The starting design is an 87-residue helical minibinder that lies across helices, strands and loops of a GNAT-family acetyltransferase from Caproicibacter. Every structure and binding outcome here comes from computation, not measurement.

Target sequence: MELLIRTAGKSDYGAVHELLCCLHRLHVSARPDVFAEADPMTEEEYASLLENAGKFTIVAQEKEGGVAGFCSVTLRSPSERPELKKRTVAFVNDLCVMERLRNRGIGKRLLEEARNISRRKGAESMELTVWSFNRAAYRLYREMGMSERSIILEQRL

Starting binder: RLTAYQLVRRMRRAVREGDEAEARRLLDEMMAQIAAGESPEQFADRFQWAAEDTYDFETGKYMYRQLRQILKMGPEERLRGVLELFR

The two are predicted to dock like this:
Amino acid sequence: MELLIRTAGKSDYGAVHELLCCLHRLHVSARPDVFAEADPMTEEEYASLLENAGKFTIVAQEKEGGVAGFCSVTLRSPSERPELKKRTVAFVNDLCVMERLRNRGIGKRLLEEARNISRRKGAESMELTVWSFNRAAYRLYREMGMSERSIILEQRL
Amino acid sequence: RLTAYQLVRRMRRAVREGDEAEARRLLDEMMAQIAAGESPEQFADRFQWAAEDTYDFETGKYMYRQLRQILKMGPEERLRGVLELFR
């Protein structure tokens, strides 16, 4: 599969929104007690995301087709908590691949490029969260060398 | 000047204790930081990160989205929005 990894533009909203809605439906389906049906990103929010110099968004585009996936990253300032050492972190807000195109290395390609951009922009580490039911995403992150930094545990009362 | 972390924690306390005067003072400080040249979006980012440190990542995302809209409101609506956000 031939892919172009490029900076997202305003015209990509429709594709990015569809990817986010699909991912949100996965979360609602897996944990309906936690996630409600809702618009995960309005067009105004997307436009603001693209204009924010502290963030970057990339898409994977098929050579003869549309957007197959996207990745959005925030370059975070060091924490203001006095107990925490100052670190420059690239936080992956979203990493989404079109359902029919999953397991073809697109997510890996996107994350690799996001990591490269983040390193060039001075990030010392890359962080994200993943819900435990999303085993495929977790496996990808582990295969790419990410390790667990913290775990949130839950017990129903 | 207060950090975003201090703002989040103090606002949570003010709302929990019903101290509307303190909540208004904290909101004035937030608006002063924006007036000093920080865009509302940049402030909301710092607020999100502080909320993540105080609560969790999902709450931080929620607070980011709500605060962006709240900051576009007029003065009295803005206070009401912040009080609801921390309720």

The binder's N-terminus meets a target loop at Glu80 and Arg81. Its third helix runs from the target's Asn52 and Lys55, past Arg76, to that same loop. Its fourth helix rests Phe57 on the target's Phe91 and Thr129, then presents Arg65, Arg68 and Lys72 to the acidic target pair Glu44 and Glu45. Each candidate is compared with the reference, the best design so far.

The first candidate changes Ala4 to Val and Trp49 to Gln, and the predicted result is about the same binding. Val4 keeps the backbone hydrogen bond to the target's Glu80. Trp49 lay against the target's Thr74, Arg76 and Ser77, whereas Gln49 touches Arg76 and hydrogen-bonds to the Ser77 backbone. The polar contact may offset the lost ring. The starting design remains the reference.

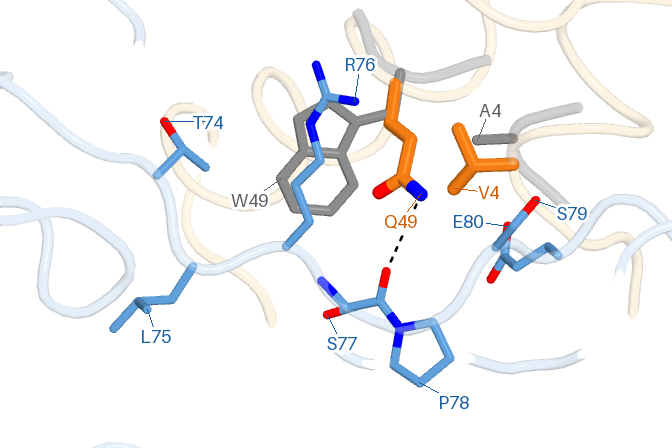
Trp49 to Gln and Ala4 to Val beside target residues Thr74 to Glu80, with old side chains gray, new ones orange and the target blue. The close-ups each come from a single predicted structure, whose polar contacts are dashed; the text follows the consensus of the predictions, so the two can differ.

What is modeled next is Phe57 to Tyr, and it appears to leave binding essentially unaffected. Either ring sits on the target's Phe91 and Thr129, and the added hydroxyl finds no new partner. Phe57 stays.

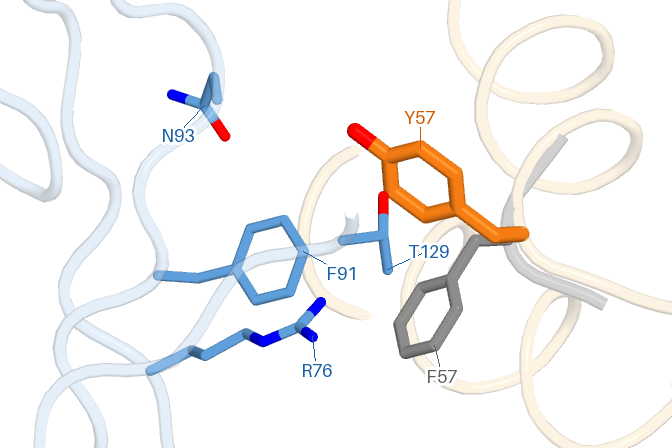
Phe57 to Tyr near the target's Phe91 and Thr129.

Introduced together, Asp45 to Pro, Glu52 to Arg, Phe57 to Trp and Lys72 to Asp severely impair predicted binding. No reliable pose emerges, so explanations are tentative. Proline can distort the third helix, and the charge reversals would set like against like where Glu52 paired with the target's Arg76 and Lys72 with its Glu44. All are discarded.

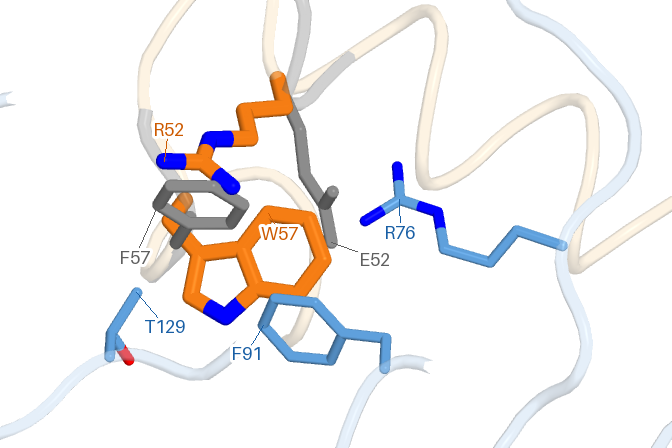
Glu52 to Arg and Phe57 to Trp, laid onto the reference pose, near the target's Arg76, Phe91 and Thr129.

If the binder is edited by Ala4 to Glu, Asp45 to Asn, Arg68 to Met and Gln69 to Leu, it is expected to bind far less strongly. Its placement is again uncertain. Glu4 would bring negative charge near the target's Glu80, and the salt bridges from Asp45 and Arg68 to the target's Lys55 and Glu44 could not survive. No single change can be blamed, and none is kept.

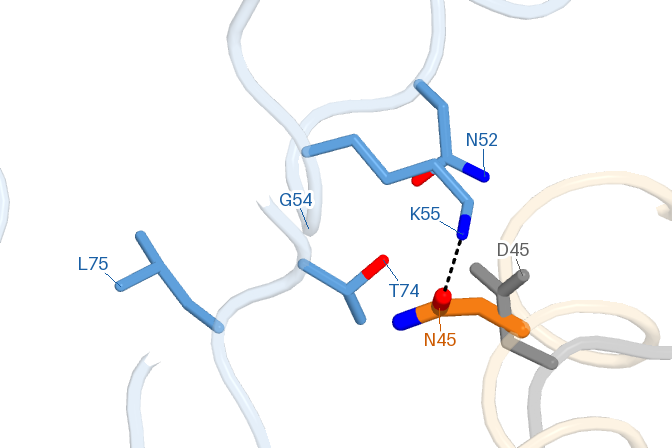
Asp45 to Asn near the target's Asn52 and Lys55.

Were the binder to take on Glu41 to Asn and Asp53 to Glu, the predicted result would be a loss of binding. In the reference, Glu41 only grazes the target's Ser48, while Asp53 hydrogen-bonds to its Ser79 and leans on Arg81. The candidate has no dependable pose to explain the loss, and is set aside.

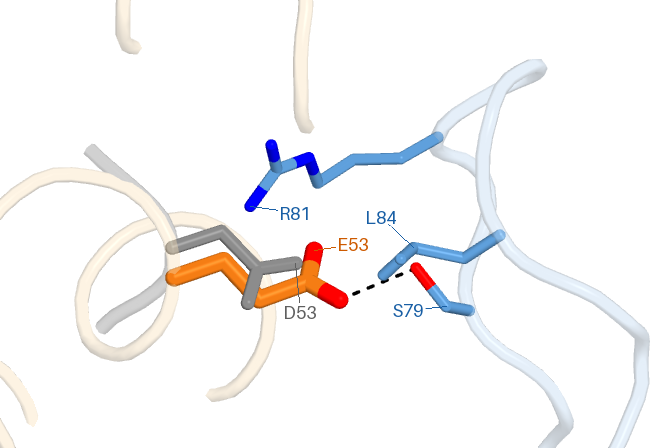
Asp53 to Glu near the target's Ser79, Arg81 and Leu84.

The next model combines Trp49 to Gln with Phe57 to Val, and it appears to enhance binding. Gln49 again trades ring packing for a hydrogen bond to the target's Ser77 backbone. Val57 still meets the target's Phe91 and Thr129, so that patch seems not to require an aromatic. The binder's Asp53 also swaps packing for a backbone hydrogen bond with the target's Arg81. Smaller side chains may let the helices settle better, though neither change is tested alone. This becomes the reference.

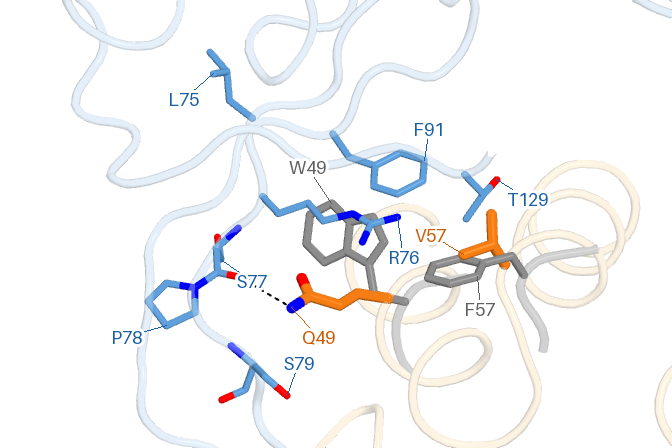
Trp49 to Gln and Phe57 to Val near the target's Arg76, Ser77, Phe91 and Thr129.

When introduced into this binder, Arg65 to Leu and Lys72 to Pro greatly impair modeled binding. No trustworthy pose remains. Arg65 had bonded to the target's Asp39 backbone and paired with its Glu45, while Lys72 paired with its Glu44. Neither replacement can do this, and proline may also bend the helix. Both are dropped.

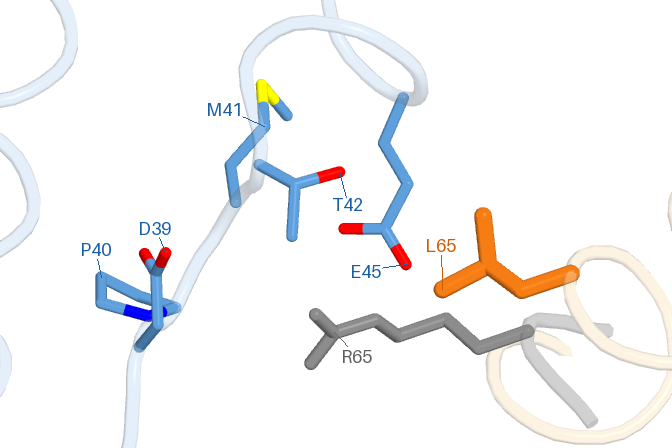
Arg65 to Leu beside target residues Asp39 to Thr42 and Glu45.

With Asp53 to Glu alone, the binder is predicted to bind more strongly. Glu53 retains the hydrogen bonds to the target's Ser79 and Arg81, and its extra methylene comes with new packing against Ser79. Longer reach plausibly suits this loop, although the earlier loss alongside Asn41 suggests that context matters. Glu53 enters the reference.

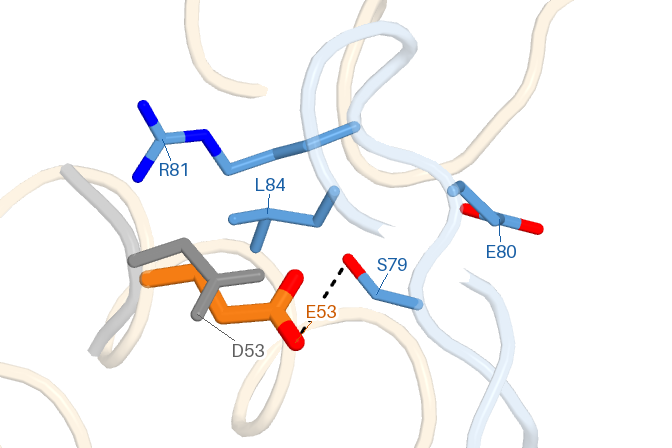
Asp53 to Glu beside the target's Ser79, Glu80, Arg81 and Leu84.

Were Lys61 to become Leu and Tyr64 to become Glu, the computed result would be a large loss of binding. The pose is unresolved. Lys61 only brushed the target's Asn93, and Tyr64 its Asn52 and Lys55, so the old contacts explain little. Making the fourth helix more negative may be unfavorable against a largely acidic surface. The reference stands.

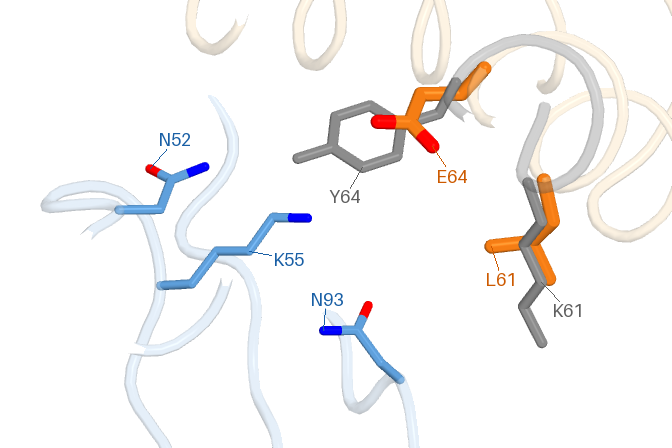
Tyr64 to Glu and Lys61 to Leu near the target's Asn52, Lys55 and Asn93.

Modeled here are Arg46 to Lys and Glu53 to Met, which appear to impair binding sharply. The shorter Lys46 loses the salt bridge to the target's Glu80. Met53 lies against the target's Arg81 and Leu84 but gives up the hydrogen bonds to Ser79 and Arg81. The binder's Arg68 also lets go of the target's Glu44. Nonpolar packing seems a poor substitute, and neither change is kept.

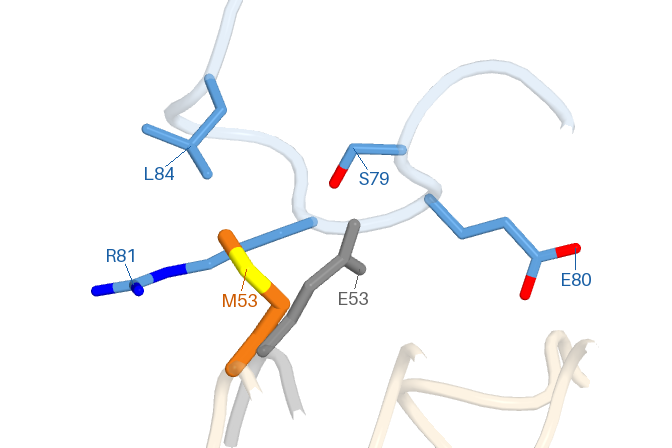
Glu53 to Met beside the target's Ser79, Arg81 and Leu84.

Introducing Arg46 to His and Gln48 to Leu strongly impairs predicted binding. His46 hydrogen-bonds to the target's Ser77 instead of pairing with its Glu80, while Leu48, like the glutamine, hardly reaches the target's Lys55. Both replacements of Arg46 forfeit the same salt bridge, making it a likely cause. The candidate is discarded.

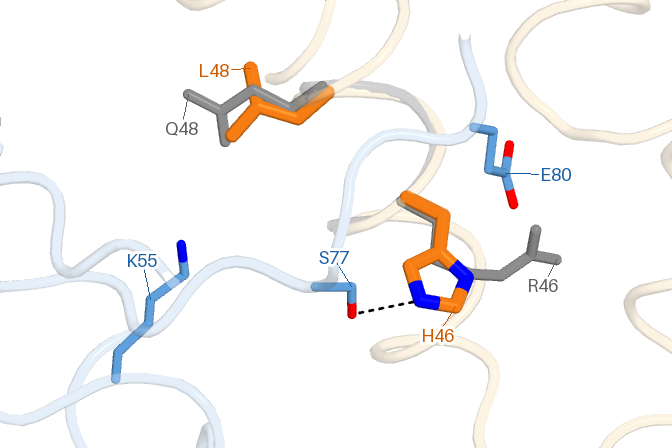
Arg46 to His and Gln48 to Leu near the target's Lys55, Ser77 and Glu80.

If edited by Glu52 to Tyr and Arg65 to Lys, the binder is expected to bind much less strongly. Tyr52 rests against the target's Arg76 where a salt bridge had been. Lys65 still pairs with the target's Glu45, but its backbone partner shifts from Asp39 to Pro40. The bulky ring or the loss of arginine's branched head could be responsible. Neither is carried forward.

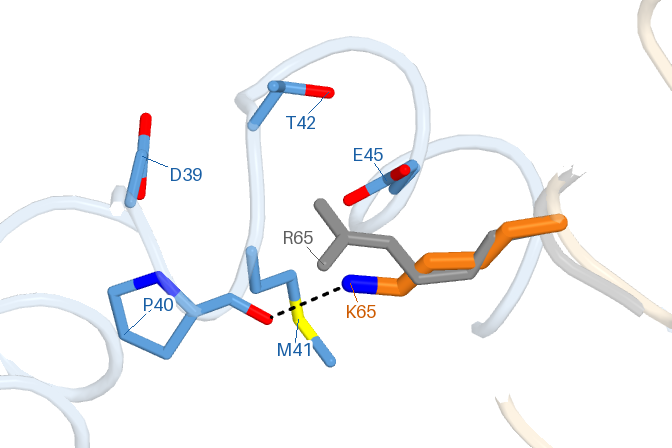
Arg65 to Lys beside the target's Asp39, Pro40 and Glu45.

Were the reference to take on Ala4 to Val and Glu41 to Asn, the predicted result would be improved binding. Val4 preserves the backbone bond to the target's Glu80, and Asn41 settles against the target's Asn52, which Glu41 scarcely touched. Yet the binder's Arg68 loses its bonds to the target's Glu44 and Ser48, and Glu53 its backbone bond with the target's Arg81, so contacts do not readily explain the gain. Both changes join the reference.

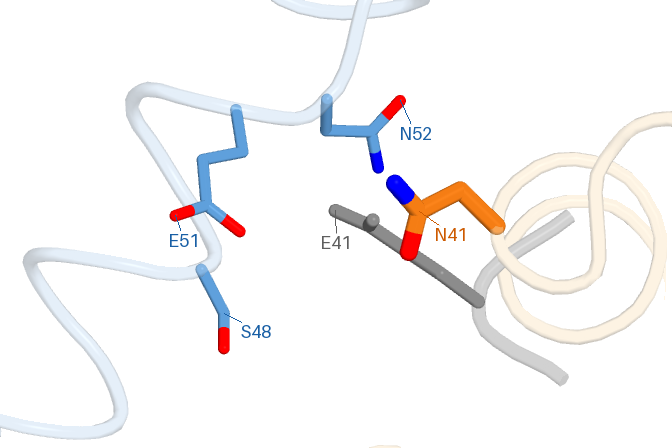
Glu41 to Asn near the target's Ser48, Glu51 and Asn52.

The next model carries Asp45 to Asn alone, which appears to leave binding about the same. Asn45 keeps the hydrogen bond to the target's Asn52 but loses the salt bridge to its Lys55. New hydrogen bonds may compensate, including those from the binder's Gln48 and Tyr64 to the target's Lys55 and Asn52, respectively. The reference keeps Asp45.

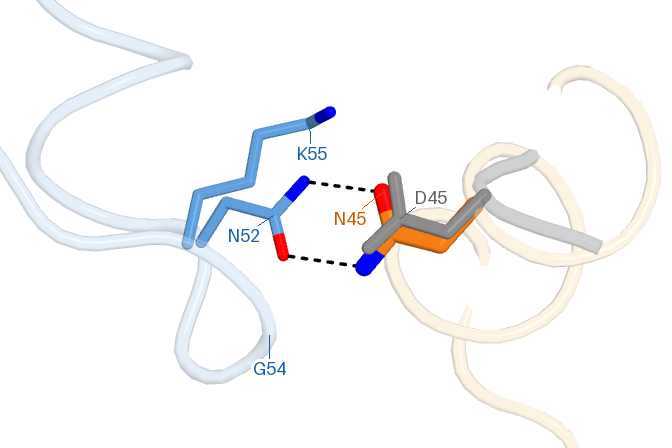
Asp45 to Asn near the target's Asn52, Gly54 and Lys55.

When introduced together, Arg65 to Lys and Lys72 to Ile badly impair computed binding. Lys65 holds the target's Glu45 but loses the Asp39 backbone, and Ile72 makes no lasting contact where lysine paired with the target's Glu44. A restored bond from the binder's Arg68 to the target's Ser48 evidently cannot make up for this. Both changes are dropped.

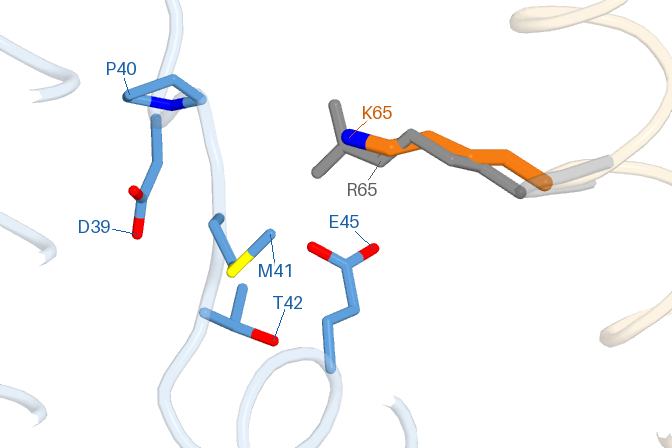
Arg65 to Lys near the target's Asp39 and Glu45.

Edited by Asp45 to Asn, Gln48 to Glu, Glu52 to Ala and Lys61 to Arg, the binder is predicted to bind more strongly. Asn45 keeps hold of the target's Asn52, while Glu48 takes over the salt bridge to its Lys55. Ala52 gives up the pairing with the target's Arg76, which therefore seems dispensable. Where Lys61 made only glancing contact, Arg61 lies against the target's Asn93, bonds to its backbone and pairs with Asp94. The binder's Asn41 and Tyr64 add hydrogen bonds to the target's Glu51 backbone and Asn52, respectively. The gain belongs to the set, which is kept whole.

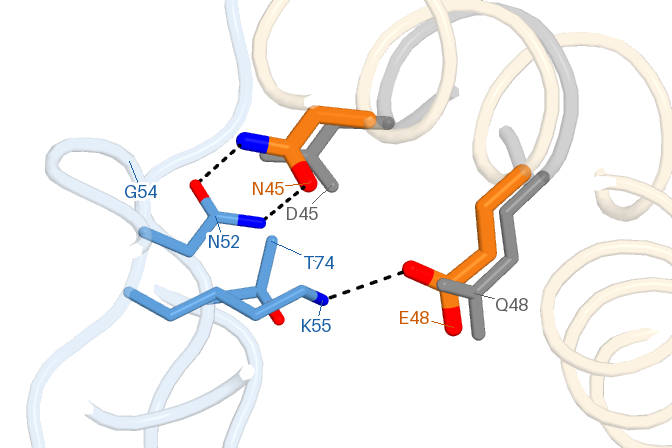
Asp45 to Asn and Gln48 to Glu near the target's Asn52 and Lys55.

This candidate is the best overall, with a confidently modeled interface and far better predicted binding than the starting design.

Final binder: RLTVYQLVRRMRRAVREGDEAEARRLLDEMMAQIAAGESPNQFANRFEQAAAETYDVETGRYMYRQLRQILKMGPEERLRGVLELFR

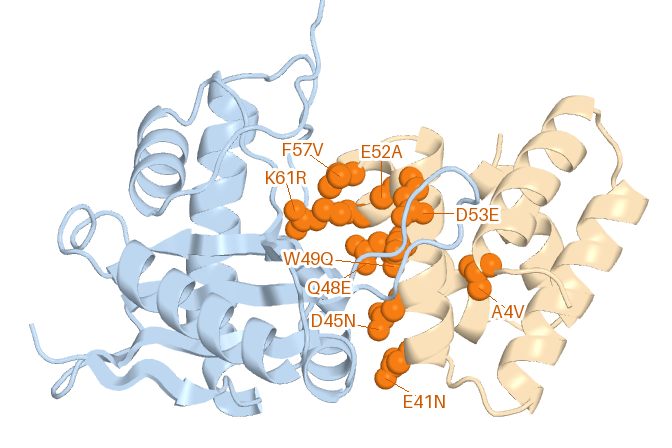
The final complex, with the target pale blue, the binder pale orange and side chains that differ from the start as orange spheres.

For this target, the predictions favor long, positive side chains along the binder's fourth helix: Arg61 for the target's Asn93 and Asp94, Arg65 for its Asp39 backbone and Glu45, and Lys72 for its Glu44. On the same helix, a compact hydrophobic Val57 suffices against the target's Phe91 and Thr129, while Tyr64 meets its Asn52 and Lys55.

On the third helix they favor polar partners: Asn41 and Asn45 for the target's Asn52, an acid at position 45 or 48 for its Lys55, Gln49 for its Ser77 backbone, and Glu53 for its Ser79 and Arg81. Binder residues 3 to 5 hold the target's Glu80 and Arg81 through packing and hydrogen bonds.

The predictions disfavor prolines in these helices, like charges facing each other, and replacing Arg46, Arg65 or Lys72, although Arg46 is not among the final model's contacts. Those cautions all come from combined changes, so each is less certain than the overall pattern.